# Fitting an antibody to a RelE/ParE toxin

How can an antibody cover a hydrophobic patch while accommodating the charges around it? This site on a Streptomyces type II toxin-antitoxin toxin of the RelE/ParE family poses that problem, mixing leucines and a tryptophan with acidic side chains and arginines.

Target sequence: MYELRYDPIIETVWDSLPDQARDRFDRAILAACEDPFGTTEPYGIDDGITRTLVLPETAAVLLVSHAPRKILRILQITHLG

Starting antibody Fv: VH: QVQLQESGPGLVKPSETLSLTCTVSGFSMSLQDYHWVRQAPGKGLEWLGVIVMNGDTEYNTPFTSRLTISVDTSKNQFSLKLSSVTAADTAVYYCARSANSYFDHWGQGTLVTVSS VL: EIVLTQSPDFQSVTPKEKVTITCRASQSVSDELHWYQQKPDQSPKLLIKHASTLASGIPSRFSGSGSGTDFTLTINSLEAEDAATYYCQQSYDYPWTFGQGTKLEIK

A model of the two together, with the target as the first chain:
């Protein structure tokens, strides 16, 4: 399982999501931490590490690191609604 | 915002089970890791274990046979059970949340005394 | 298990002086080293995360440095309210561990 990382700015956006959007986002991020490449799409050109997660009400840009530790970092959250 | 509060008996008899609950408020428990840390009187901090966001647990080596950490997300609570206690288990017990691998929120702590 | 050794165990310091506390890890922890302040009868409070990043709301007189095995917490121009015990903590590998603590008193 990948370890989740995010900066305070991301936490602020995350905390501001409406409850239903946040619940869906939370479940999707947990799934991405278990299987980042099976649950996300490449962000633009596939560089093997930058991913996007798109849901009805939110989108996120993710960075996947493998060494020295497995880390999934949230770079951006956008509320689409 | 996020608040953690320990609760449970302050006095436990030797050989019995120490049982504590941590209530989390102000934010959903999903996607964070929840820990127990203790501090014997006049001593340093000792990490006991964690329940991670996917429900897996990790326990400090001396406690693997005696410690159980569990979560009830419907009540926003996680708990500690430490069996077969002795006077050496007398300590202030803290619950704590980690995000990004550091403890960003701590409970106020509760003293548990193990005495006959 | 990763052992963290702090130095010194205890220091009595005059206000406005610079204080340096070190933490040495028994093996590399990369930047997964964090510093906490604990005042008597209080919960620990995060000061520095990931070796050098100041936590929100912490005065700029606090700073951290290092990576790998050798880490330093610095308090520039010590204030009376800084009397406390300071702990380093690693999150690189389970079990997570704390240093033994460094107690600062103000003269």
């Amino acid at each position: 399982m990948y370890e989740l990382r995010y900066d305070p700015i991301i936490e602020t956006v995350w905390d501001s999501l409406p409850d239903q959007a946040r619940d869906r986002f939370d479940r999707a991020i947990l799934a991405a931490c278990e299987d980042p490449f099976g649950t996300t799409e490449p962000y633009g050109i596939d560089d093997g590490i930058t991913r996007t997660l798109v849901l009805p009400e939110t989108a996120a840009v993710l960075l996947v690191s493998h060494a020295p530790r497995k880390i999934l970092r949230i770079l951006q959250i956008t509320h689409l609604g | 915002q996020v608040q953690l509060q320990e609760s449970g008996p302050g006095l436990v008899k030797p050989s019995e089970t120490l049982s504590l609950t941590c209530t989390v408020s102000g934010f959903s428990m999903s996607l964070q890791d929840y820990h127990w840390v203790r501090q014997a009187p006049g001593k340093g901090l000792e990490w006991l274990g964690v329940i991670v966001m996917n429900g897996d647990t990790e326990y400090n080596t001396p406690f693997t046979s005696r410690l159980t950490i569990s979560v009830d997300t419907s009540k926003n609570q996680f708990s500690l059970k430490l069996s077969s206690v002795t006077a050496a288990d007398t300590a202030v017990y803290y619950c704590a949340r980690s995000a990004n691998s550091y403890f960003d929120h701590w409970g106020q702590g509760t003293l548990v005394t193990v005495s006959s | 298990e990763i052992v963290l050794t702090q130095s010194p165990d205890f220091q009595s310091v005059t206000p406005k002086e610079k204080v340096t506390i070190t933490c040495r890890a028994s093996q590399s922890v990369s930047d997964e080293l964090h510093w906490y302040q604990q005042k008597p009868d209080q919960s620990p409070k995060l000061l520095i995360k990931h070796a050098s990043t100041l936590a929100s709301g912490i005065p700029s007189r606090f700073s951290g440095s290092g990576s790998g095995t050798d880490f330093t917490l610095t308090i520039n121009s010590l204030e009376a309210e800084d009397a406390a015990t300071y702990y380093c903590q690693q999150s690189y590998d389970y079990p997570w561990t704390f240093g033994q603590g460094t107690k600062l008193e103000i003269k």

All structures and binding outcomes here are computed predictions, not measurements. Binder residues carry VH or VL, unprefixed residues belong to the target, and numbering is sequential along each chain. Each round edits the parent, the best design so far, which stays unless a replacement is stated.

## Round 1: VH R97Y

VH R97 in CDR-H3 forms a salt bridge with E11. Does VH R97Y compromise recognition of the target?

Prediction: Yes, recognition is severely compromised. The variant cannot be placed reliably on the target. Neutral tyrosine cannot keep the salt bridge, which probably explains the loss.

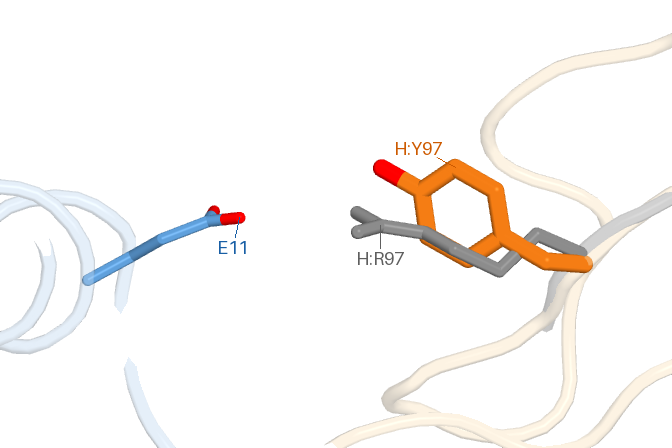
VH R97Y overlaid on the parent's pose near E11, with the old side chain gray, the new orange and target residues blue. These views use one predicted model apiece and draw its polar contacts as dashes; the description keeps to bonds found in a majority of the models.

## Round 2: VH S28R

VH S28 in CDR-H1 only grazes R22 and D26. Is VH S28R worth making?

Prediction: Probably, yes. A gain in binding is expected, and this variant becomes the parent. Arginine forms salt bridges with D19 and D23, plus a backbone hydrogen bond to R22. Nearby, VH F27 gains contact with E11 and VH S30 bonds to R22, while VH L31 leaves L30. Reaching both acids likely drives the gain.

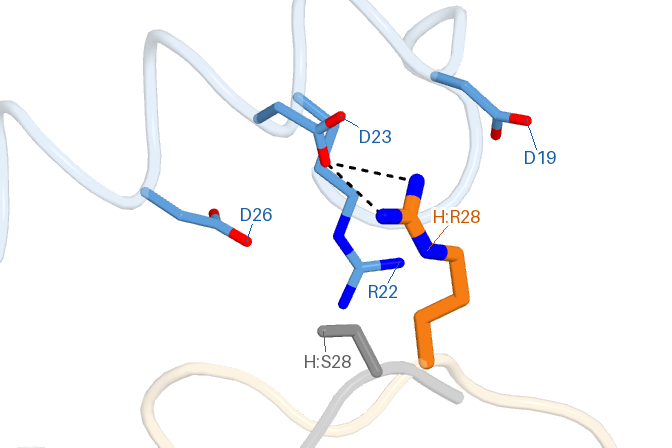
VH S28R with D19, R22, D23 and D26.

## Round 3: VH N100I

VH N100 in CDR-H3 rests against R5 and hydrogen-bonds to the backbone of Y6. Could VH N100I give the binder a tighter hold?

Prediction: No, a far looser hold is expected. No dependable bound arrangement emerges. Isoleucine's side chain cannot hydrogen-bond, so it presumably leaves the target's backbone without its partner.

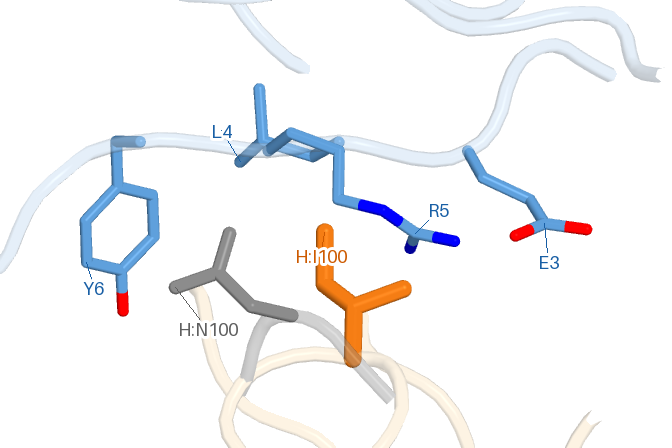
VH N100I overlaid on the parent's pose near E3, L4, R5 and Y6.

## Round 4: VH R28Q

VH R28 pairs with D19 and D23, and its backbone bonds to R22. Is the VH R28Q variant predicted to bind more strongly?

Prediction: No, modelled binding is much weaker. Glutamine merely brushes R22, and VH F27 loses E11. Polarity alone seems a poor substitute for positive charge.

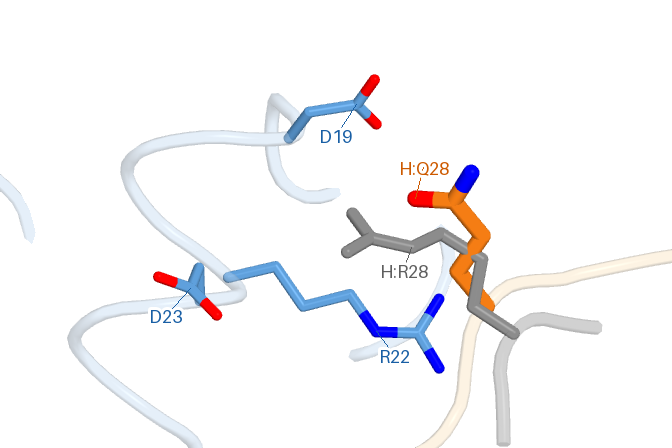
VH R28Q with D19, R22 and D23.

## Round 5: VH L31H

VH L31 in CDR-H1 nestles among L4, W14, D26 and I29. Does VH L31H compromise recognition?

Prediction: Yes, recognition suffers greatly. Histidine keeps W14 and bonds to Y6 and D15, but loses the other three partners. VH M53 and VH N54 gain L30, while neighbouring contacts with M1, Y6 and E11 disappear. The new hydrogen bonds apparently cannot repay the lost hydrophobic packing.

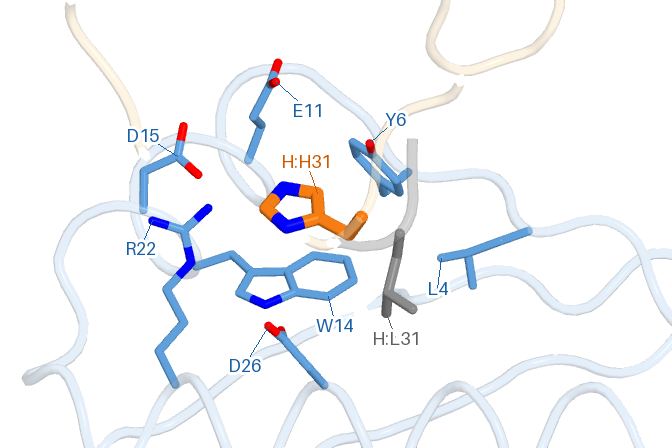
VH L31H with L4, Y6, W14, D15 and D26.

## Round 6: VH R28K

The parent's VH R28 bridges D19 and D23 while bonding to R22. Is VH R28K worth making?

Prediction: Probably not; binding is predicted to fall. Lysine keeps D23 and the backbone bond to R22 but misses D19. Arginine's broader charged group seems better able to span both acids.

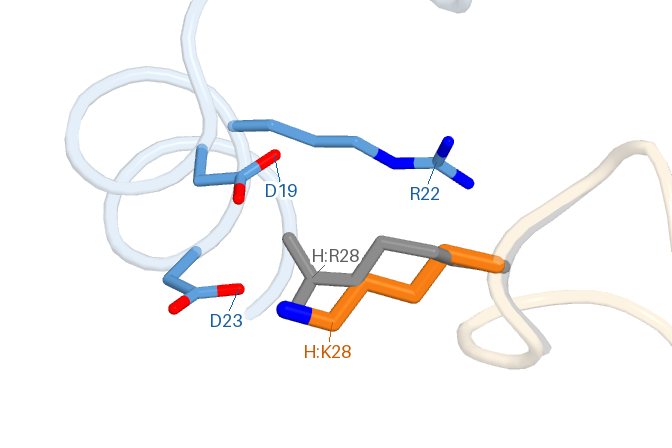
VH R28K with D19, R22 and D23.

## Round 7: VL K49A

The framework residue VL K49 lightly touches P8. Could VL K49A tighten the hold?

Prediction: No, the modelled hold stays similar. Alanine makes no lasting target contact, suggesting that lysine's light touch contributes little.

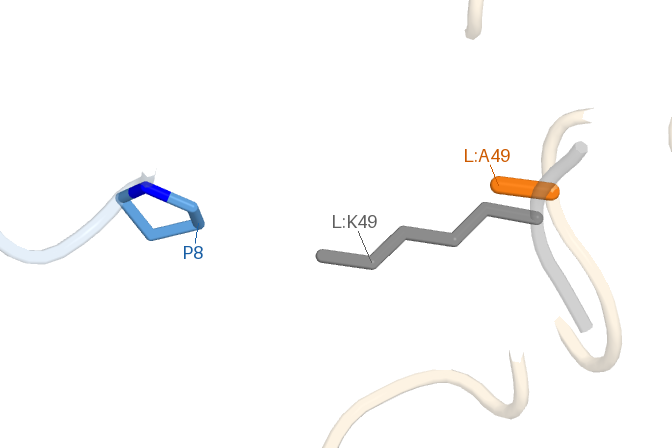
VL K49A beside P8.

## Round 8: VH M53F

VH M53 in CDR-H2 lies against M1, L4 and C33. Is the VH M53F variant predicted to bind more strongly?

Prediction: Yes, computed binding is stronger, and this variant becomes the parent. Phenylalanine keeps those partners and adds L30. Its broad, rigid ring probably covers the hydrophobic patch more fully.

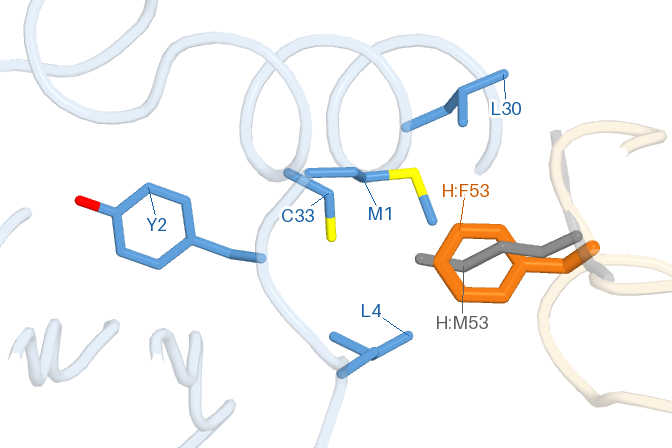
VH M53F with M1, Y2, L4, L30 and C33.

## Round 9: VL H50D

VL H50 in CDR-L2 just reaches R5. Does VL H50D compromise recognition?

Prediction: Yes, recognition is compromised. Despite its opposite charge, aspartate forms no persistent contact with R5, or with any other target residue. The contacts leave the loss unexplained.

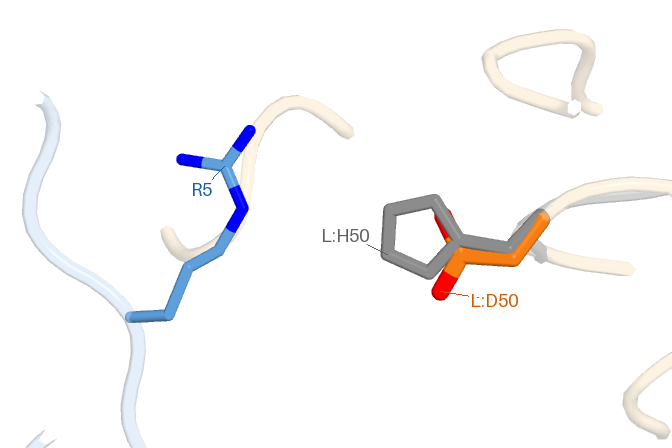
VL H50D beside R5.

## Round 10: VH S30T

VH S30 in CDR-H1 hydrogen-bonds to R22 and D26 and sits against the latter. Is VH S30T worthwhile?

Prediction: Not for binding; little change is expected. Threonine loses the R22 bond but keeps both interactions with D26, so preserving the hydroxyl may be enough.

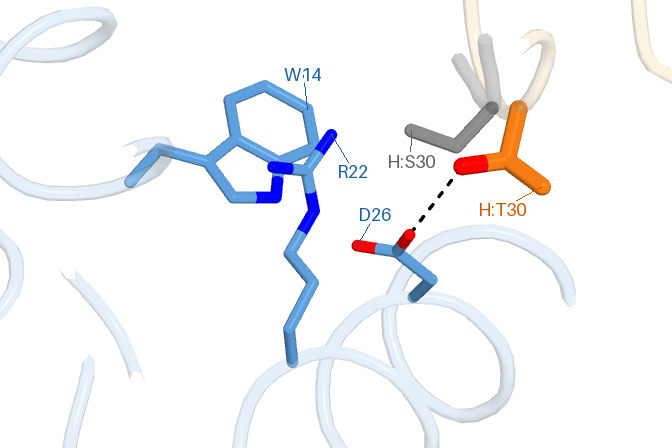
VH S30T with W14, R22 and D26.

## Round 11: VH Q32I

VH Q32 in CDR-H1 hydrogen-bonds to Y6. Could VH Q32I give a tighter hold?

Prediction: No, a similar hold is expected. Isoleucine only skims Y6, but VH M29 settles against E11 and W14, and VH S30 trades its D26 packing for a backbone hydrogen bond. These shifts may offset the lost bond.

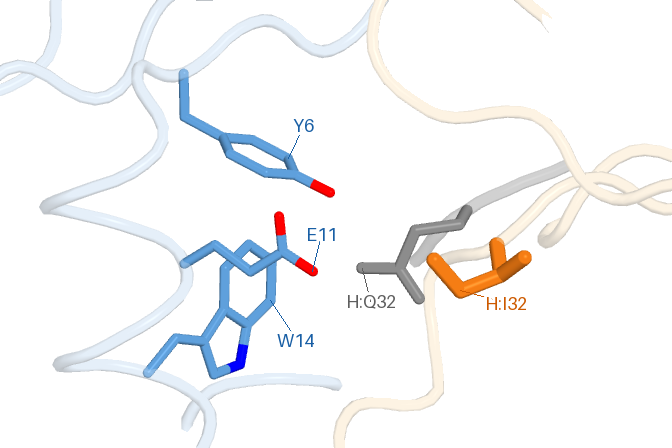
VH Q32I with Y6, E11 and W14.

## Round 12: VL E32P

VL E32 in CDR-L1 forms a salt bridge with R5. Is the VL E32P variant predicted to bind more strongly?

Prediction: No, it is expected to bind more weakly. Proline has no sustained target contact. The lost charge pair is the likely cause, though proline may also constrain the loop.

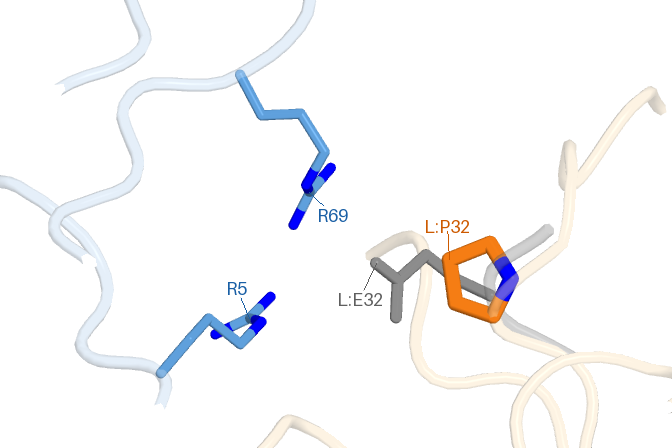
VL E32P with R5 and R69.

## Round 13: VH S30R

The small VH S30 hydrogen-bonds to both R22 and D26. Does VH S30R compromise recognition?

Prediction: Yes, recognition declines. Arginine lies against W14 and D26 and pairs with D15, but loses serine's hydrogen bonds and brings positive charge near R22. Those costs probably outweigh the new salt bridge.

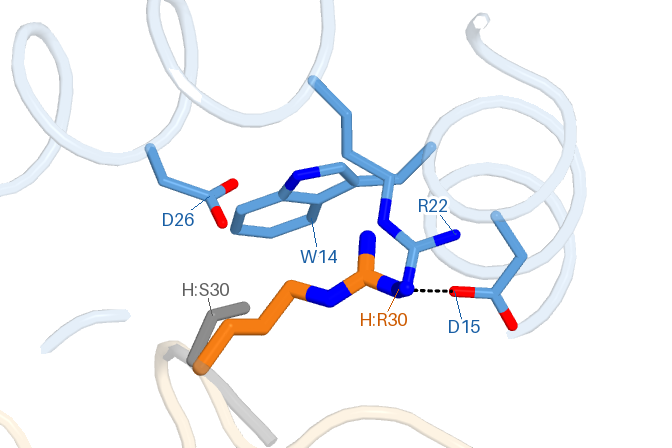
VH S30R with W14, D15, R22 and D26.

## Round 14: VL S91Q

VL S91 in CDR-L3 makes glancing contact with R69. Is VL S91Q worth making?

Prediction: Probably not; binding is predicted to drop. Glutamine touches R69 just as faintly, so the contacts offer no clear reason.

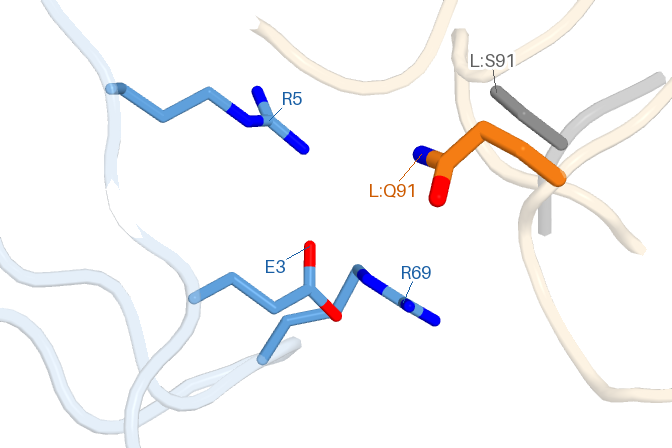
VL S91Q with E3, R5 and R69.

## Round 15: VH R97N

VH R97 still pairs with E11 in the parent. Could VH R97N tighten the hold?

Prediction: No, the computed hold is much looser. Asparagine finds no stable partner. VH R28 leaves D19 and D23 for W14 and D15, VH S30 loses its D26 packing, and VH N54 bonds to E34. Together with the tyrosine result, this suggests that the E11 salt bridge helps position the interface.

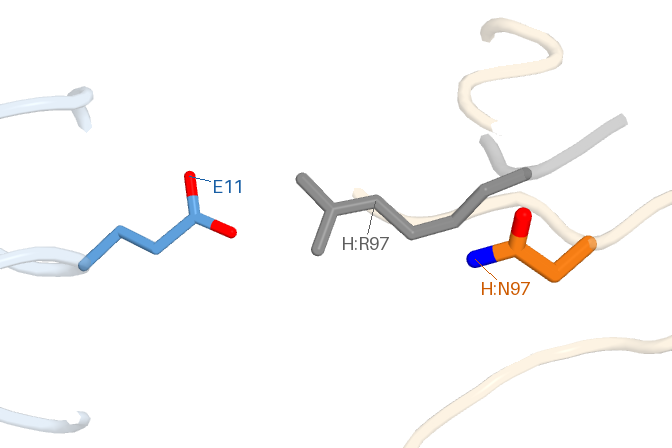
VH R97N beside E11.

## Round 16: VH F53L

VH F53 covers M1, L4, L30 and C33. Is the VH F53L variant predicted to bind more strongly?

Prediction: No, modelled binding is weaker. Leucine retains only M1 and L30. Although hydrophobic, it seems too small to span the patch.

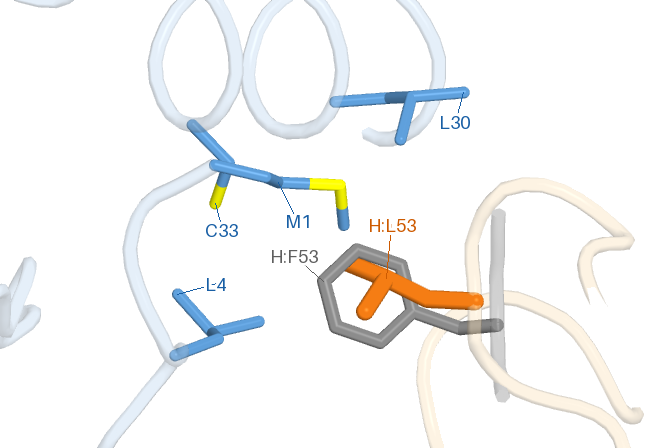
VH F53L with M1, L4, L30 and C33.

## Round 17: VH N54D

VH N54 in CDR-H2 rests on M1. Does VH N54D compromise recognition?

Prediction: Yes, recognition is heavily compromised. Aspartate still touches M1, while VL E32 now lies near the like-charged E3. Added negative charge near E34 may also be unfavorable, but the contacts only partly explain so large a loss.

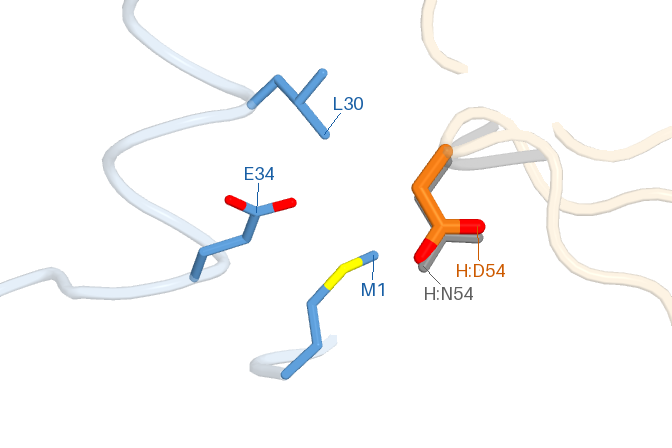
VH N54D with M1, L30 and E34.

## Which design comes out best?

The design from round 8 carries VH S28R and VH M53F. It is predicted to bind far better than the starting antibody, with moderate confidence in its modelled interface.

Final sequence: VH: QVQLQESGPGLVKPSETLSLTCTVSGFRMSLQDYHWVRQAPGKGLEWLGVIVFNGDTEYNTPFTSRLTISVDTSKNQFSLKLSSVTAADTAVYYCARSANSYFDHWGQGTLVTVSS VL: EIVLTQSPDFQSVTPKEKVTITCRASQSVSDELHWYQQKPDQSPKLLIKHASTLASGIPSRFSGSGSGTDFTLTINSLEAEDAATYYCQQSYDYPWTFGQGTKLEIK

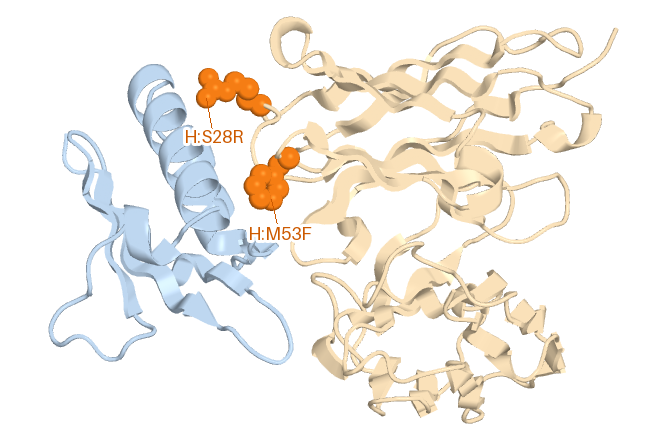
The final complex, with the target pale blue, the binder pale orange and the changed side chains as orange spheres.

## What does this target want from a binder?

The predictions favor hydrophobic packing flanked by well-placed charges. Leucine at VH 31 fits against L4, W14 and I29, and phenylalanine at VH 53 spans M1, L4, L30 and C33. Arginine is preferred at VH 28, reaching D19 and D23, and at VH 97, pairing with E11. Glutamate at VL 32 complements R5. Among the polar positions, asparagine suits VH 100 at the Y6 backbone, and a small hydroxyl side chain suits VH 30 beside D26. VH 32 and VL 49 tolerate the edits tried.

The predictions disfavor removing those charge pairs, placing histidine at VH 31 or isoleucine at VH 100, and shrinking VH 53. They also argue against arginine at VH 30, aspartate at VH 54 or VL 50, and glutamine at VL 91. Added charge appears most useful where it reaches an opposite charge without displacing existing bonds.